# Side-chain replacements in a minibinder against a Fido domain protein

A helical aspartate, ringed by hydrogen bonds from the starting binder, is the most distinctive residue of this site on the Fido domain-containing protein of Poribacteria bacterium. Beside it lies a largely hydrophobic surface. All structures here are computed, as is every verdict on whether a replacement strengthens, weakens or preserves binding; nothing is measured.

Target sequence: MENVRQHIRYLTIENILVVAEDHVGNYEIIKESQLHYLIEAVGAKFGDTELFPTLFQKAAVYAHHIITGHVFLDGNKRIGMHSALLFLALNDCSFQSDINDSIIELGLKIANGSMTDIDAIADHIQQWVLT

Starting minibinder, 67 residues: DEKEKLRKVLEEKGVKVTEEQLESILDAIREQREKFSDGEPFIKVEINGKNYIILFGRGFHLIPIDN

Predicted structure:
């Protein structure tokens, strides 16, 4: 029993670096291997089951990994959060206005360790999306 | 000046646009900035049958959607 599968457009490393350029400008990568790991991890499966099956869980992984993995010298919160938004935009999502303060707040919670659960992060991100 | 910056980015990516298309894209960017101040710094546009995201936080950046 397989319904028509939805095609997911995943971020490339180039996409993430464009986000870094757009939000931070002159960025510096300090843990490049974490970017390579991230690209593989978002779509990872255990057997035939995706570890992160929803768009919002995938977006949360982009944000969480970039922020907590300390991928860049500076700007990890902005780059992580906006990479998550770019991923959703590539997959036909649109966002509510006036979400910038919520983006900053969630990024801080991820960075300081007060929010580590991918499902909780995904739920917060989903609240920004127009349906 | 901003129009010329956008034109240059499109040219560098091999995306050919008419003057009218360029003006329309720039108008859409300006409208998005007004609606989402400090928020979402991108738009989705279709140019010559292909879909793109344009980021406009620091300058302009073009990301093709359909590869």
């Amino acid at each position: 029993m397989e319904n028509v599968r939805q095609h997911i457009r995943y971020l490339t490393i180039e996409n993430i670096l464009v986000v870094a350029e757009d939000h931070v400008g002159n960025y510096e990568i300090i843990k490049e291997s974490q970017l390579h790991y991230l690209i593989e991890a978002v779509g990872a499966k255990f057997g035939d089951t995706e570890l992160f099956p929803t768009l919002f869980q995938k977006a949360a992984v982009y944000a969480h990994h970039i922020i907590t993995g300390h991928v860049f010298l500076d700007g990890n919160k902005r780059i992580g959060m906006h990479s998550a938004l770019l991923f959703l935009a590539l997959n036909d999502c649109s966002f509510q206005s006036d979400i910038n303060d919520s983006i900053i707040e969630l990024g801080l919670k991820i960075a300081n360790g007060s929010m580590t659960d991918i499902d909780a992060i995904a739920d917060h991100i989903q609240q920004w999306v127009l349906t | 000046d901003e129009k010329e910056k956008l034109r240059k980015v499109l040219e560098e990516k091999g995306v050919k646009v008419t003057e009218e298309q360029l003006e329309s894209i720039l108008d859409a960017i300006r409208e998005q900035r007004e609606k989402f101040s400090d928020g979402e710094p991108f738009i989705k546009v279709e140019i010559n049958g292909k879909n793109y995201i344009i980021l406009f936080g620091r300058g302009f950046h073009l990301i093709p959607i359909d590869n």

The aspartate, target Asp22, meets binder Gly57, Arg58 and His61. The binder's strands cover target Val18, Leu86, Ala89 and Leu90, while its second helix and the following loop reach target Phe95 and Asn100. Each mutant is made from, and compared with, the parent sequence, meaning the best binder up to that point. Replacements are always in the binder.

## 1. p.Phe36Leu and p.Arg58Met

Phe36, in the second helix, rests against target Gln96 and Ser97. Loop residue Arg58 hydrogen-bonds through its backbone to target Asp22, touches target Val24 and lies near the like-charged target Arg78. Considered together, the replacements tend to worsen predicted binding, and neither is kept.

Met58 preserves the backbone bonds and adds target His23 and Gly25, but Leu36 makes no lasting contact. Losing the ring may outweigh any relief of charge repulsion, though the effects are not separated.

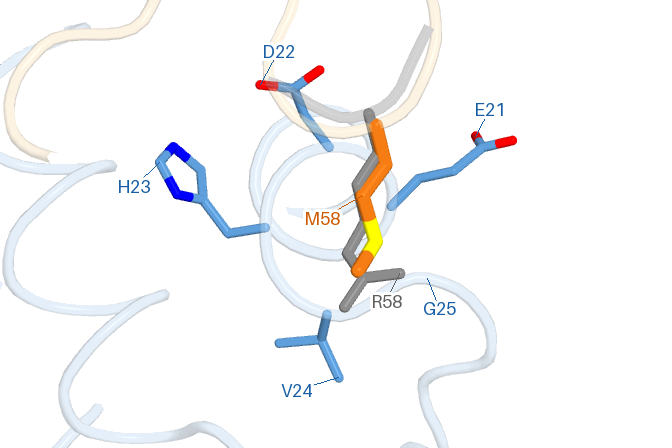
Binder p.Arg58Met beside target Glu21 to Gly25, with the old side chain gray, the new one orange and target residues blue. Each close-up shows one of several predicted models, with close polar atoms joined by dashes; the discussion ignores those that don't recur across predictions.

## 2. p.Glu40Arg and p.Ile53Phe

Loop residue Glu40 touches target Phe95, and Ile53, on the second strand, covers target Leu86, Ala89 and Leu90. Bearing both replacements, the binder is predicted to bind less strongly, so the parent sequence stands.

Phe53 covers the same patch, while Arg40 trades target Phe95 for a hydrogen bond to the target Gln96 backbone. Despite gains elsewhere, binder Phe42 also leaves target Phe95, and binder Asp66 loses its salt bridge to target Arg9. Uncovering the target's phenylalanine may contribute to the decline.

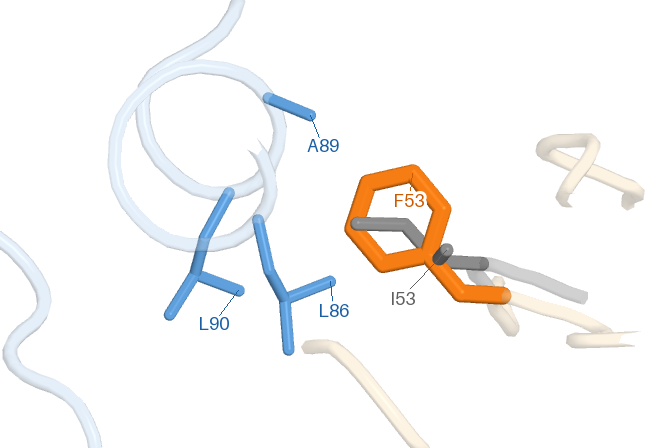
Binder p.Ile53Phe with target Leu86, Ala89 and Leu90.

## 3. p.Ile65Val

Ile65, in the terminal loop, touches target Arg9 and forms a backbone hydrogen bond to it. In the model, it seems that p.Ile65Val binds about as strongly as the parent sequence, which is retained.

Val65 loses the hydrogen bond but touches both target Arg9 and Leu90, plausibly an even exchange.

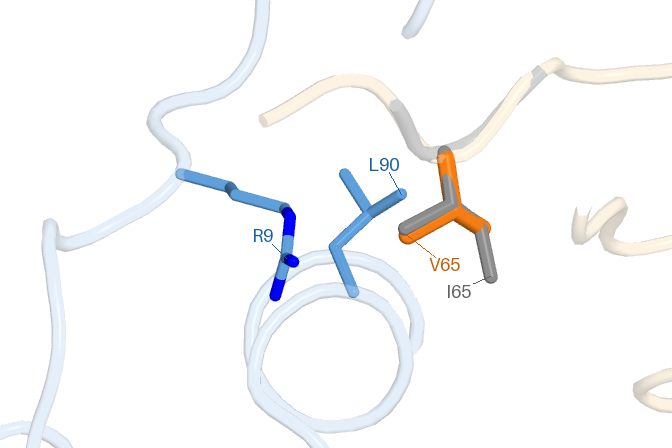
Binder p.Ile65Val with target Arg9 and Leu90.

## 4. p.Leu55Arg and p.Ile63Tyr

Leu55, on the second strand, lies against target Val18 and Asp22; Ile63, on the third, meets target Val18 and Leu86. Once both are replaced, the binder is expected to grip far more loosely, and the mutant is dropped.

No reliable bound arrangement emerges, so the new contacts are unknown. A long charged chain and a bulky phenol may be hard to accommodate around target Val18.

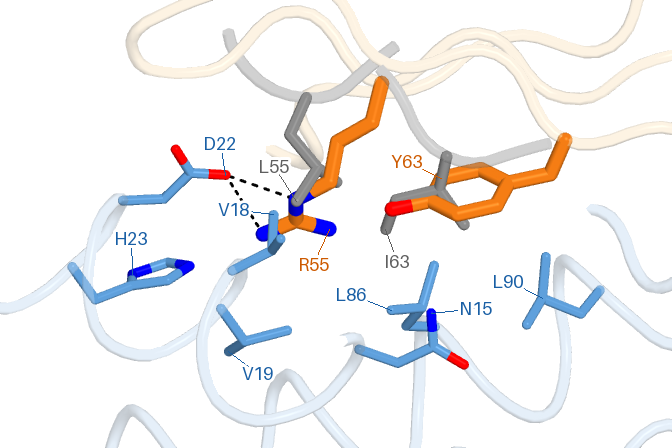
Binder p.Leu55Arg and p.Ile63Tyr with target residues including Val18, Asp22 and Leu86.

## 5. p.Glu40Leu and p.Pro64Asp

Glu40 leans on target Phe95, whereas Pro64, on the third strand, has no persistent partner. The double change seems to help predicted binding, and this mutant becomes the parent sequence.

Leu40 touches target Ile99 as well as Phe95, while Asp64 stays unengaged. Binder Phe36 gains target Phe95, and binder Phe42 gains target Leu85. Leucine probably suits this nonpolar patch better than a carboxylate, although an indirect contribution from Asp64 remains possible.

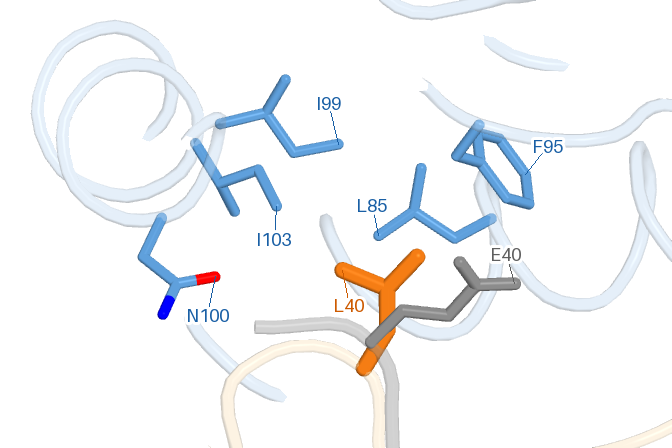
Binder p.Glu40Leu with target Leu85, Phe95, Ile99, Asn100 and Ile103.

## 6. p.Phe36Ser and p.Ile63Leu

Phe36 now spans target Phe95 to Ser97, with a backbone hydrogen bond to target Asn100, and Ile63 contacts target Leu86. Computed affinity following these replacements decreases sharply, and both are discarded.

Ser36 exchanges its contacts for a hydrogen bond to target Asp98, while Leu63 touches target Val18 and Leu86. A small polar group probably cannot replace the ring's broad surface, but either replacement may carry a cost.

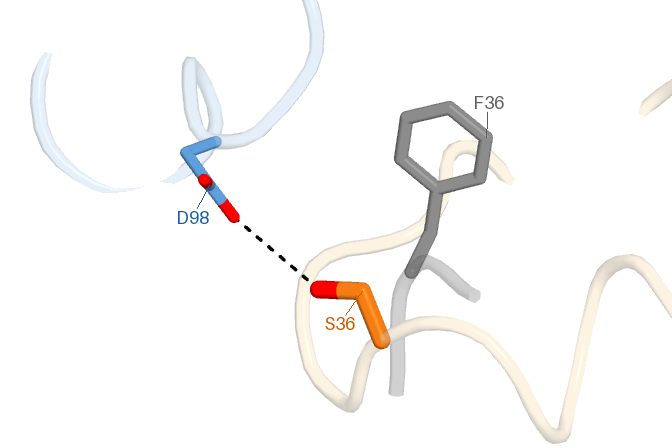
Binder p.Phe36Ser near target Asp98, with the old binder superposed on the new pose.

## 7. p.Leu55Pro

Leu55 sits against target Val18, Val19 and Asp22. Consider proline here, which tends to worsen modelled binding greatly and is not adopted.

Pro55 reaches only target Val18, and binder Phe36 loses target Phe95 and Gln96. Proline has less reach and lacks an amide hydrogen, so it probably both thins the interface and disturbs the strand.

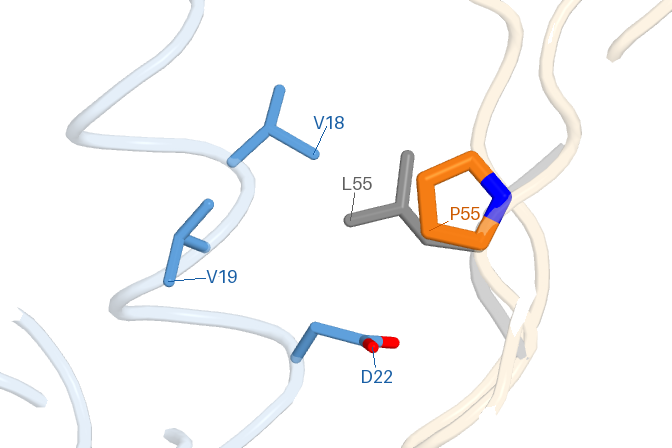
Binder p.Leu55Pro with target Val18, Val19 and Asp22.

## 8. p.Gly57Glu

Loop residue Gly57 offers only a backbone hydrogen bond to target Asp22. Bearing p.Gly57Glu, the binder is predicted to bind more strongly, and the replacement is carried forward.

Glu57 keeps that bond and settles against target Asp22 and His23. The backbone of binder Phe56 now also bonds to the aspartate, and binder Pro41 shifts from target His23 to His82. Added surface and a better-seated loop are likely explanations, since no salt bridge appears.

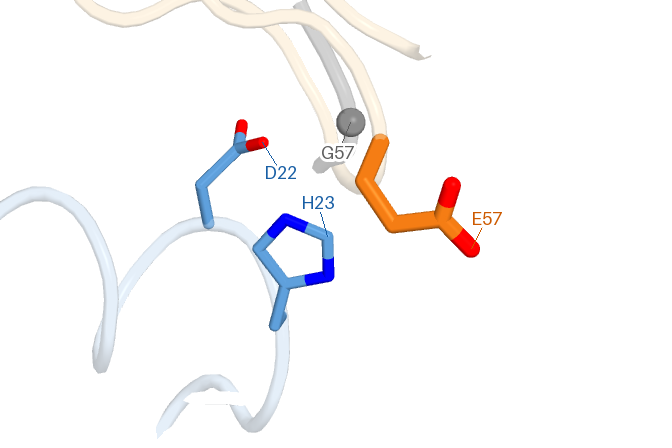
Binder p.Gly57Glu with target Asp22 and His23.

## 9. p.Leu40Glu and p.Glu57Gly

These reversions remove Leu40, which touches target Phe95 and Ile99, and Glu57, which touches target Asp22 and His23. It seems from the prediction that the mutant binds far less strongly than the parent sequence, which stays.

Glu40 turns to target Leu85 and hydrogen-bonds to target His82. Gly57 keeps only its backbone bond, and binder Phe56 loses its bond to target Asp22. This fits the proposed roles of both removed side chains without apportioning the loss.

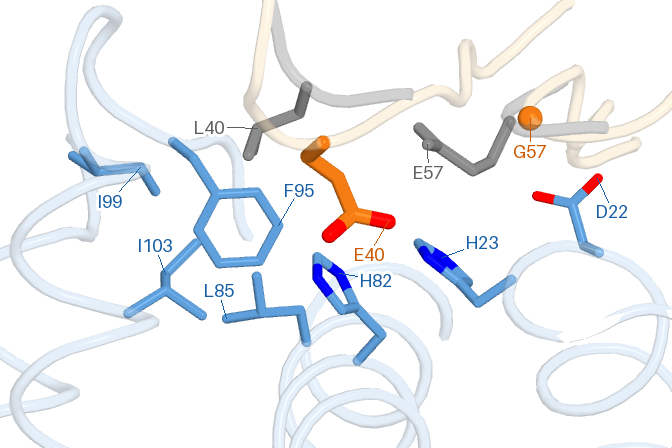
Binder p.Leu40Glu and p.Glu57Gly with target residues including Asp22, His23, His82 and Phe95.

## 10. p.Ile63Leu

Ile63 bridges target Val18 and Leu86. Once p.Ile63Leu is made alone, the binder is expected to grip more loosely, so isoleucine remains.

Leu63 has the same partners, but binder Ile53 loses target Leu90 and binder Ile65 no longer rests against target Arg9. Beta-branched isoleucine favors strands and may position its neighbors better. This replacement could therefore explain part of the decline in mutant 6.

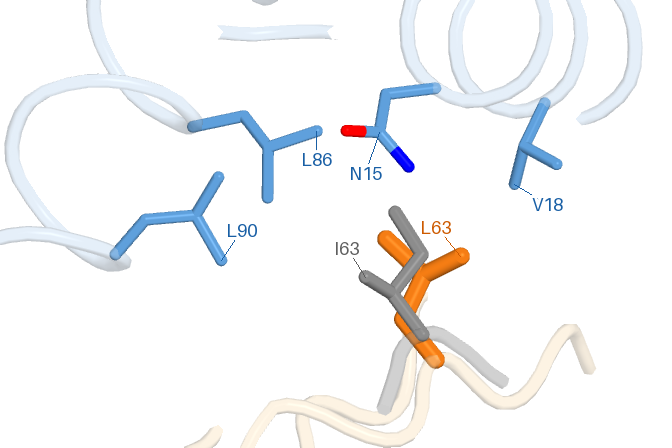
Binder p.Ile63Leu with target Asn15, Val18, Leu86 and Leu90.

## 11. p.Lys13His and p.His61Asn

Lys13, in the first helix, only grazes target Glu14. His61, on the third strand, contacts target Val18, Glu21 and Asp22, hydrogen-bonding to the last. The paired change seems to hurt predicted binding and is set aside.

His13 has no stable contact. Asn61 keeps the hydrogen bond but lies against target Val18 alone, and binder Arg58 loses some backbone bonding to target Asp22. The imidazole at 61 may supply surface that an amide cannot, though position 13 could also matter.

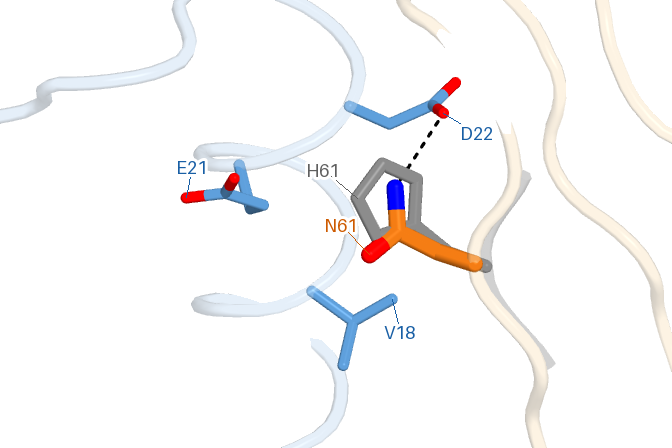
Binder p.His61Asn with target Val18, Glu21 and Asp22.

## 12. p.Asp38Glu

Loop residue Asp38 just brushes target Asp98. Relative to the parent sequence, modelled affinity following p.Asp38Glu decreases, and aspartate is kept.

Glu38 lies against target Asp98 and gains a backbone hydrogen bond to target Asn100. These added contacts do not readily explain the loss, although bringing carboxylates together may be unfavorable.

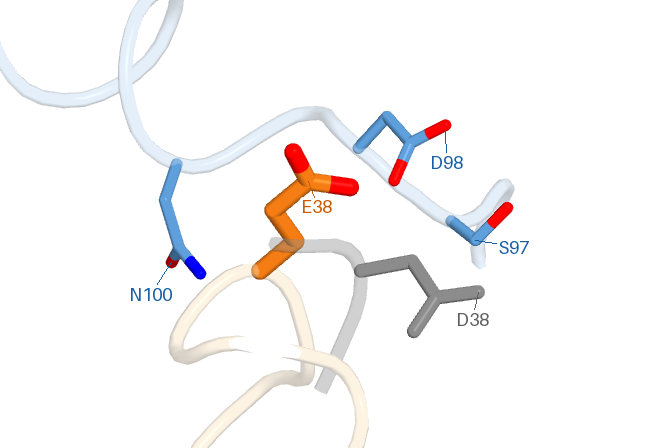
Binder p.Asp38Glu with target Ser97, Asp98 and Asn100.

## 13. p.Leu40Phe

Leu40 nestles against target Phe95 and Ile99. Consider the larger phenylalanine, which tends to weaken computed binding and is not retained.

Phe40 keeps target Phe95 but exchanges Ile99 for Leu85, and binder Pro41 moves from target His82 back to His23. The rigid ring appears to rearrange the loop, suggesting that shape matters alongside hydrophobicity.

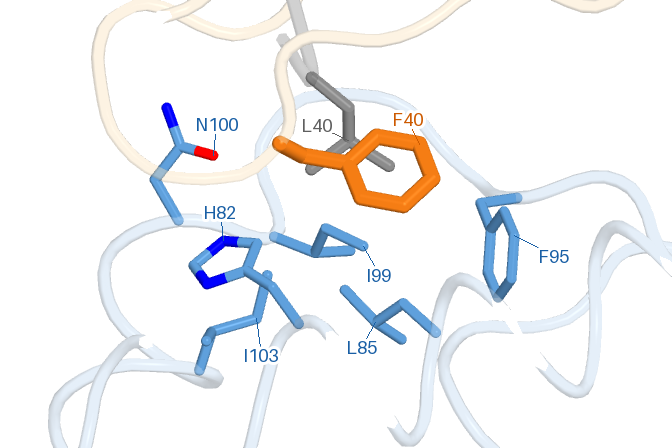
Binder p.Leu40Phe with target residues including His82, Leu85, Phe95 and Ile99.

## 14. p.Leu55Thr and p.Ile63Tyr

Leu55 covers target Val18, Val19 and Asp22, and Ile63 covers target Val18 and Leu86. Bearing these replacements, the binder is predicted to bind far less strongly, leaving the parent sequence unchanged.

The binder cannot be placed on the target with confidence. Tyr63 is shared with mutant 4 and may be too bulky, but both mutants also remove Leu55, so the cause is unresolved.

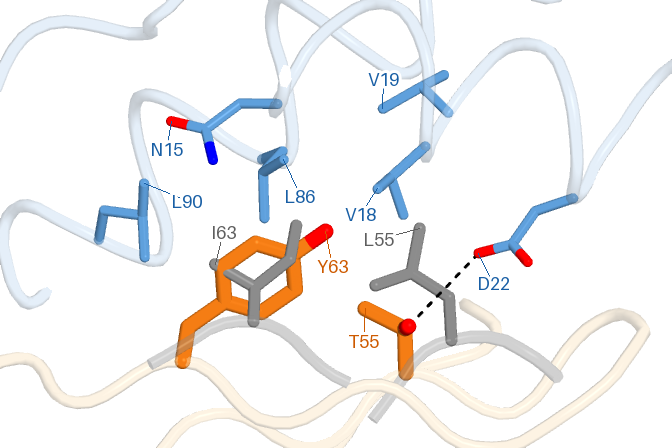
Binder p.Ile63Tyr and p.Leu55Thr with target residues including Val18, Val19, Asp22 and Leu86.

## 15. p.Leu40Met and p.Glu57Arg

Leu40 contacts target Phe95 and Ile99, while Glu57 contacts target Asp22 and His23. It seems, computationally, that this mutant binds less strongly than the parent sequence, and it is dropped.

Both new residues keep those partners, and Met40 adds target Leu85, so the contacts do not account for the result. Methionine's flexibility or the reversed charge at 57 might.

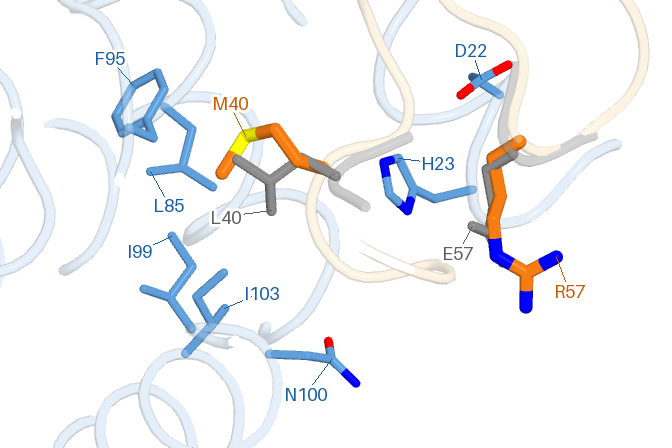
Binder p.Leu40Met and p.Glu57Arg with target residues including Asp22, His23, Phe95 and Ile99.

## 16. p.Gly39Ala and p.Ile53Tyr

Loop residue Gly39 scarcely reaches target Asn100, and Ile53 covers target Leu86, Ala89 and Leu90. Once both replacements are made, the binder is expected to grip more tightly, and it becomes the parent sequence.

Ala39 rests on target Asn100 and forms backbone hydrogen bonds to target His82 and Asn100. Tyr53 keeps its patch and bonds to the target Ala89 backbone. Binder Phe36 regains target Phe95 and Gln96, while binder Leu40 trades target Ile99 for Leu85. A stiffer loop, a broader side chain at 53, or both may be responsible.

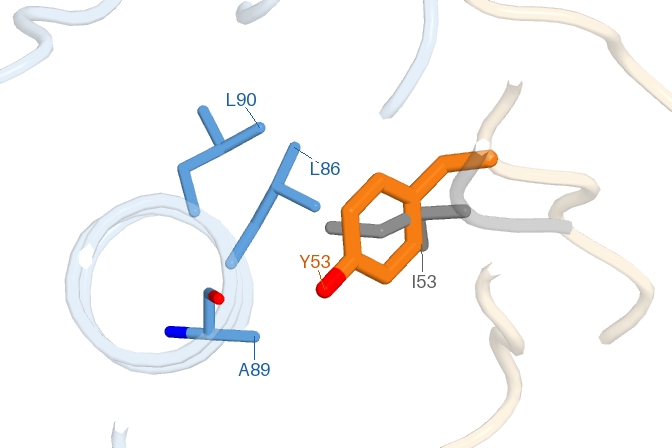
Binder p.Ile53Tyr with target Leu86, Ala89 and Leu90.

## 17. p.Tyr53Phe

This replacement removes the hydroxyl from Tyr53, which covers target Leu86, Ala89 and Leu90 and bonds to the alanine's backbone. The change seems to do little to predicted binding, so tyrosine stays.

Phe53 keeps the nonpolar contacts without the hydrogen bond, and binder Lys44 gains a salt bridge to target Asp92. The hydroxyl thus appears dispensable or compensated. Tolerance of Phe53 also points toward Arg40 as the liability in mutant 2, although the backgrounds differ.

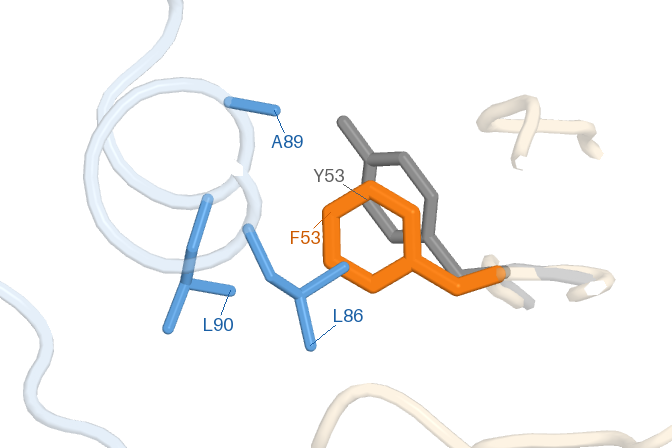
Binder p.Tyr53Phe with target Leu86, Ala89 and Leu90.

## The resulting design and the target's preferences

Mutant 16 is the best overall, carrying p.Gly39Ala, p.Glu40Leu, p.Ile53Tyr, p.Gly57Glu and p.Pro64Asp. It is predicted to bind far better than the starting design, through a confidently modelled interface.

Final sequence: DEKEKLRKVLEEKGVKVTEEQLESILDAIREQREKFSDALPFIKVEINGKNYYILFERGFHLIDIDN

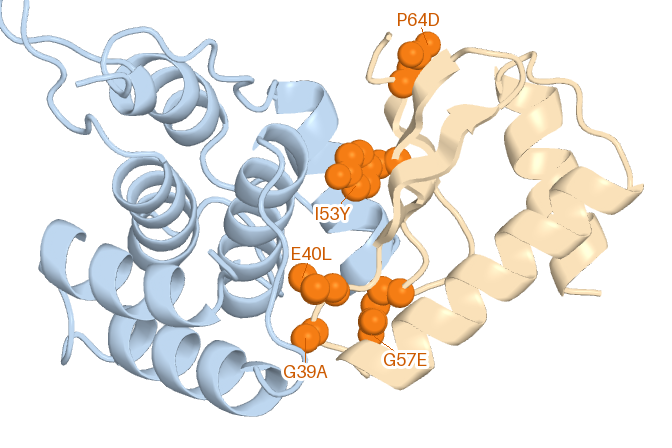
The whole final complex, with the target pale blue, the binder pale orange and side chains that differ from the start as orange spheres.

The predictions favor a binder that surrounds target Asp22 with backbone hydrogen bonds from positions 56 to 58, supported by glutamate at 57 and probably histidine at 61. Across the target's hydrophobic helical surface, they favor leucine at 55 and isoleucine at 63, and accept either tyrosine or phenylalanine at 53. Near target Phe95 and Asn100, the preferred combination is phenylalanine at 36, alanine at 39 and leucine at 40, though the evidence for 36 and 39 comes only from paired replacements.

The predictions argue against proline at 55, leucine at 63, phenylalanine at 40 and glutamate at 38. Paired replacements also caution against shrinking residue 36, placing a charge at 40, or combining a polar residue at 55 with tyrosine at 63. Overall, they favor nonpolar side chains of closely matched shape beside a loop whose backbone holds the target's aspartate.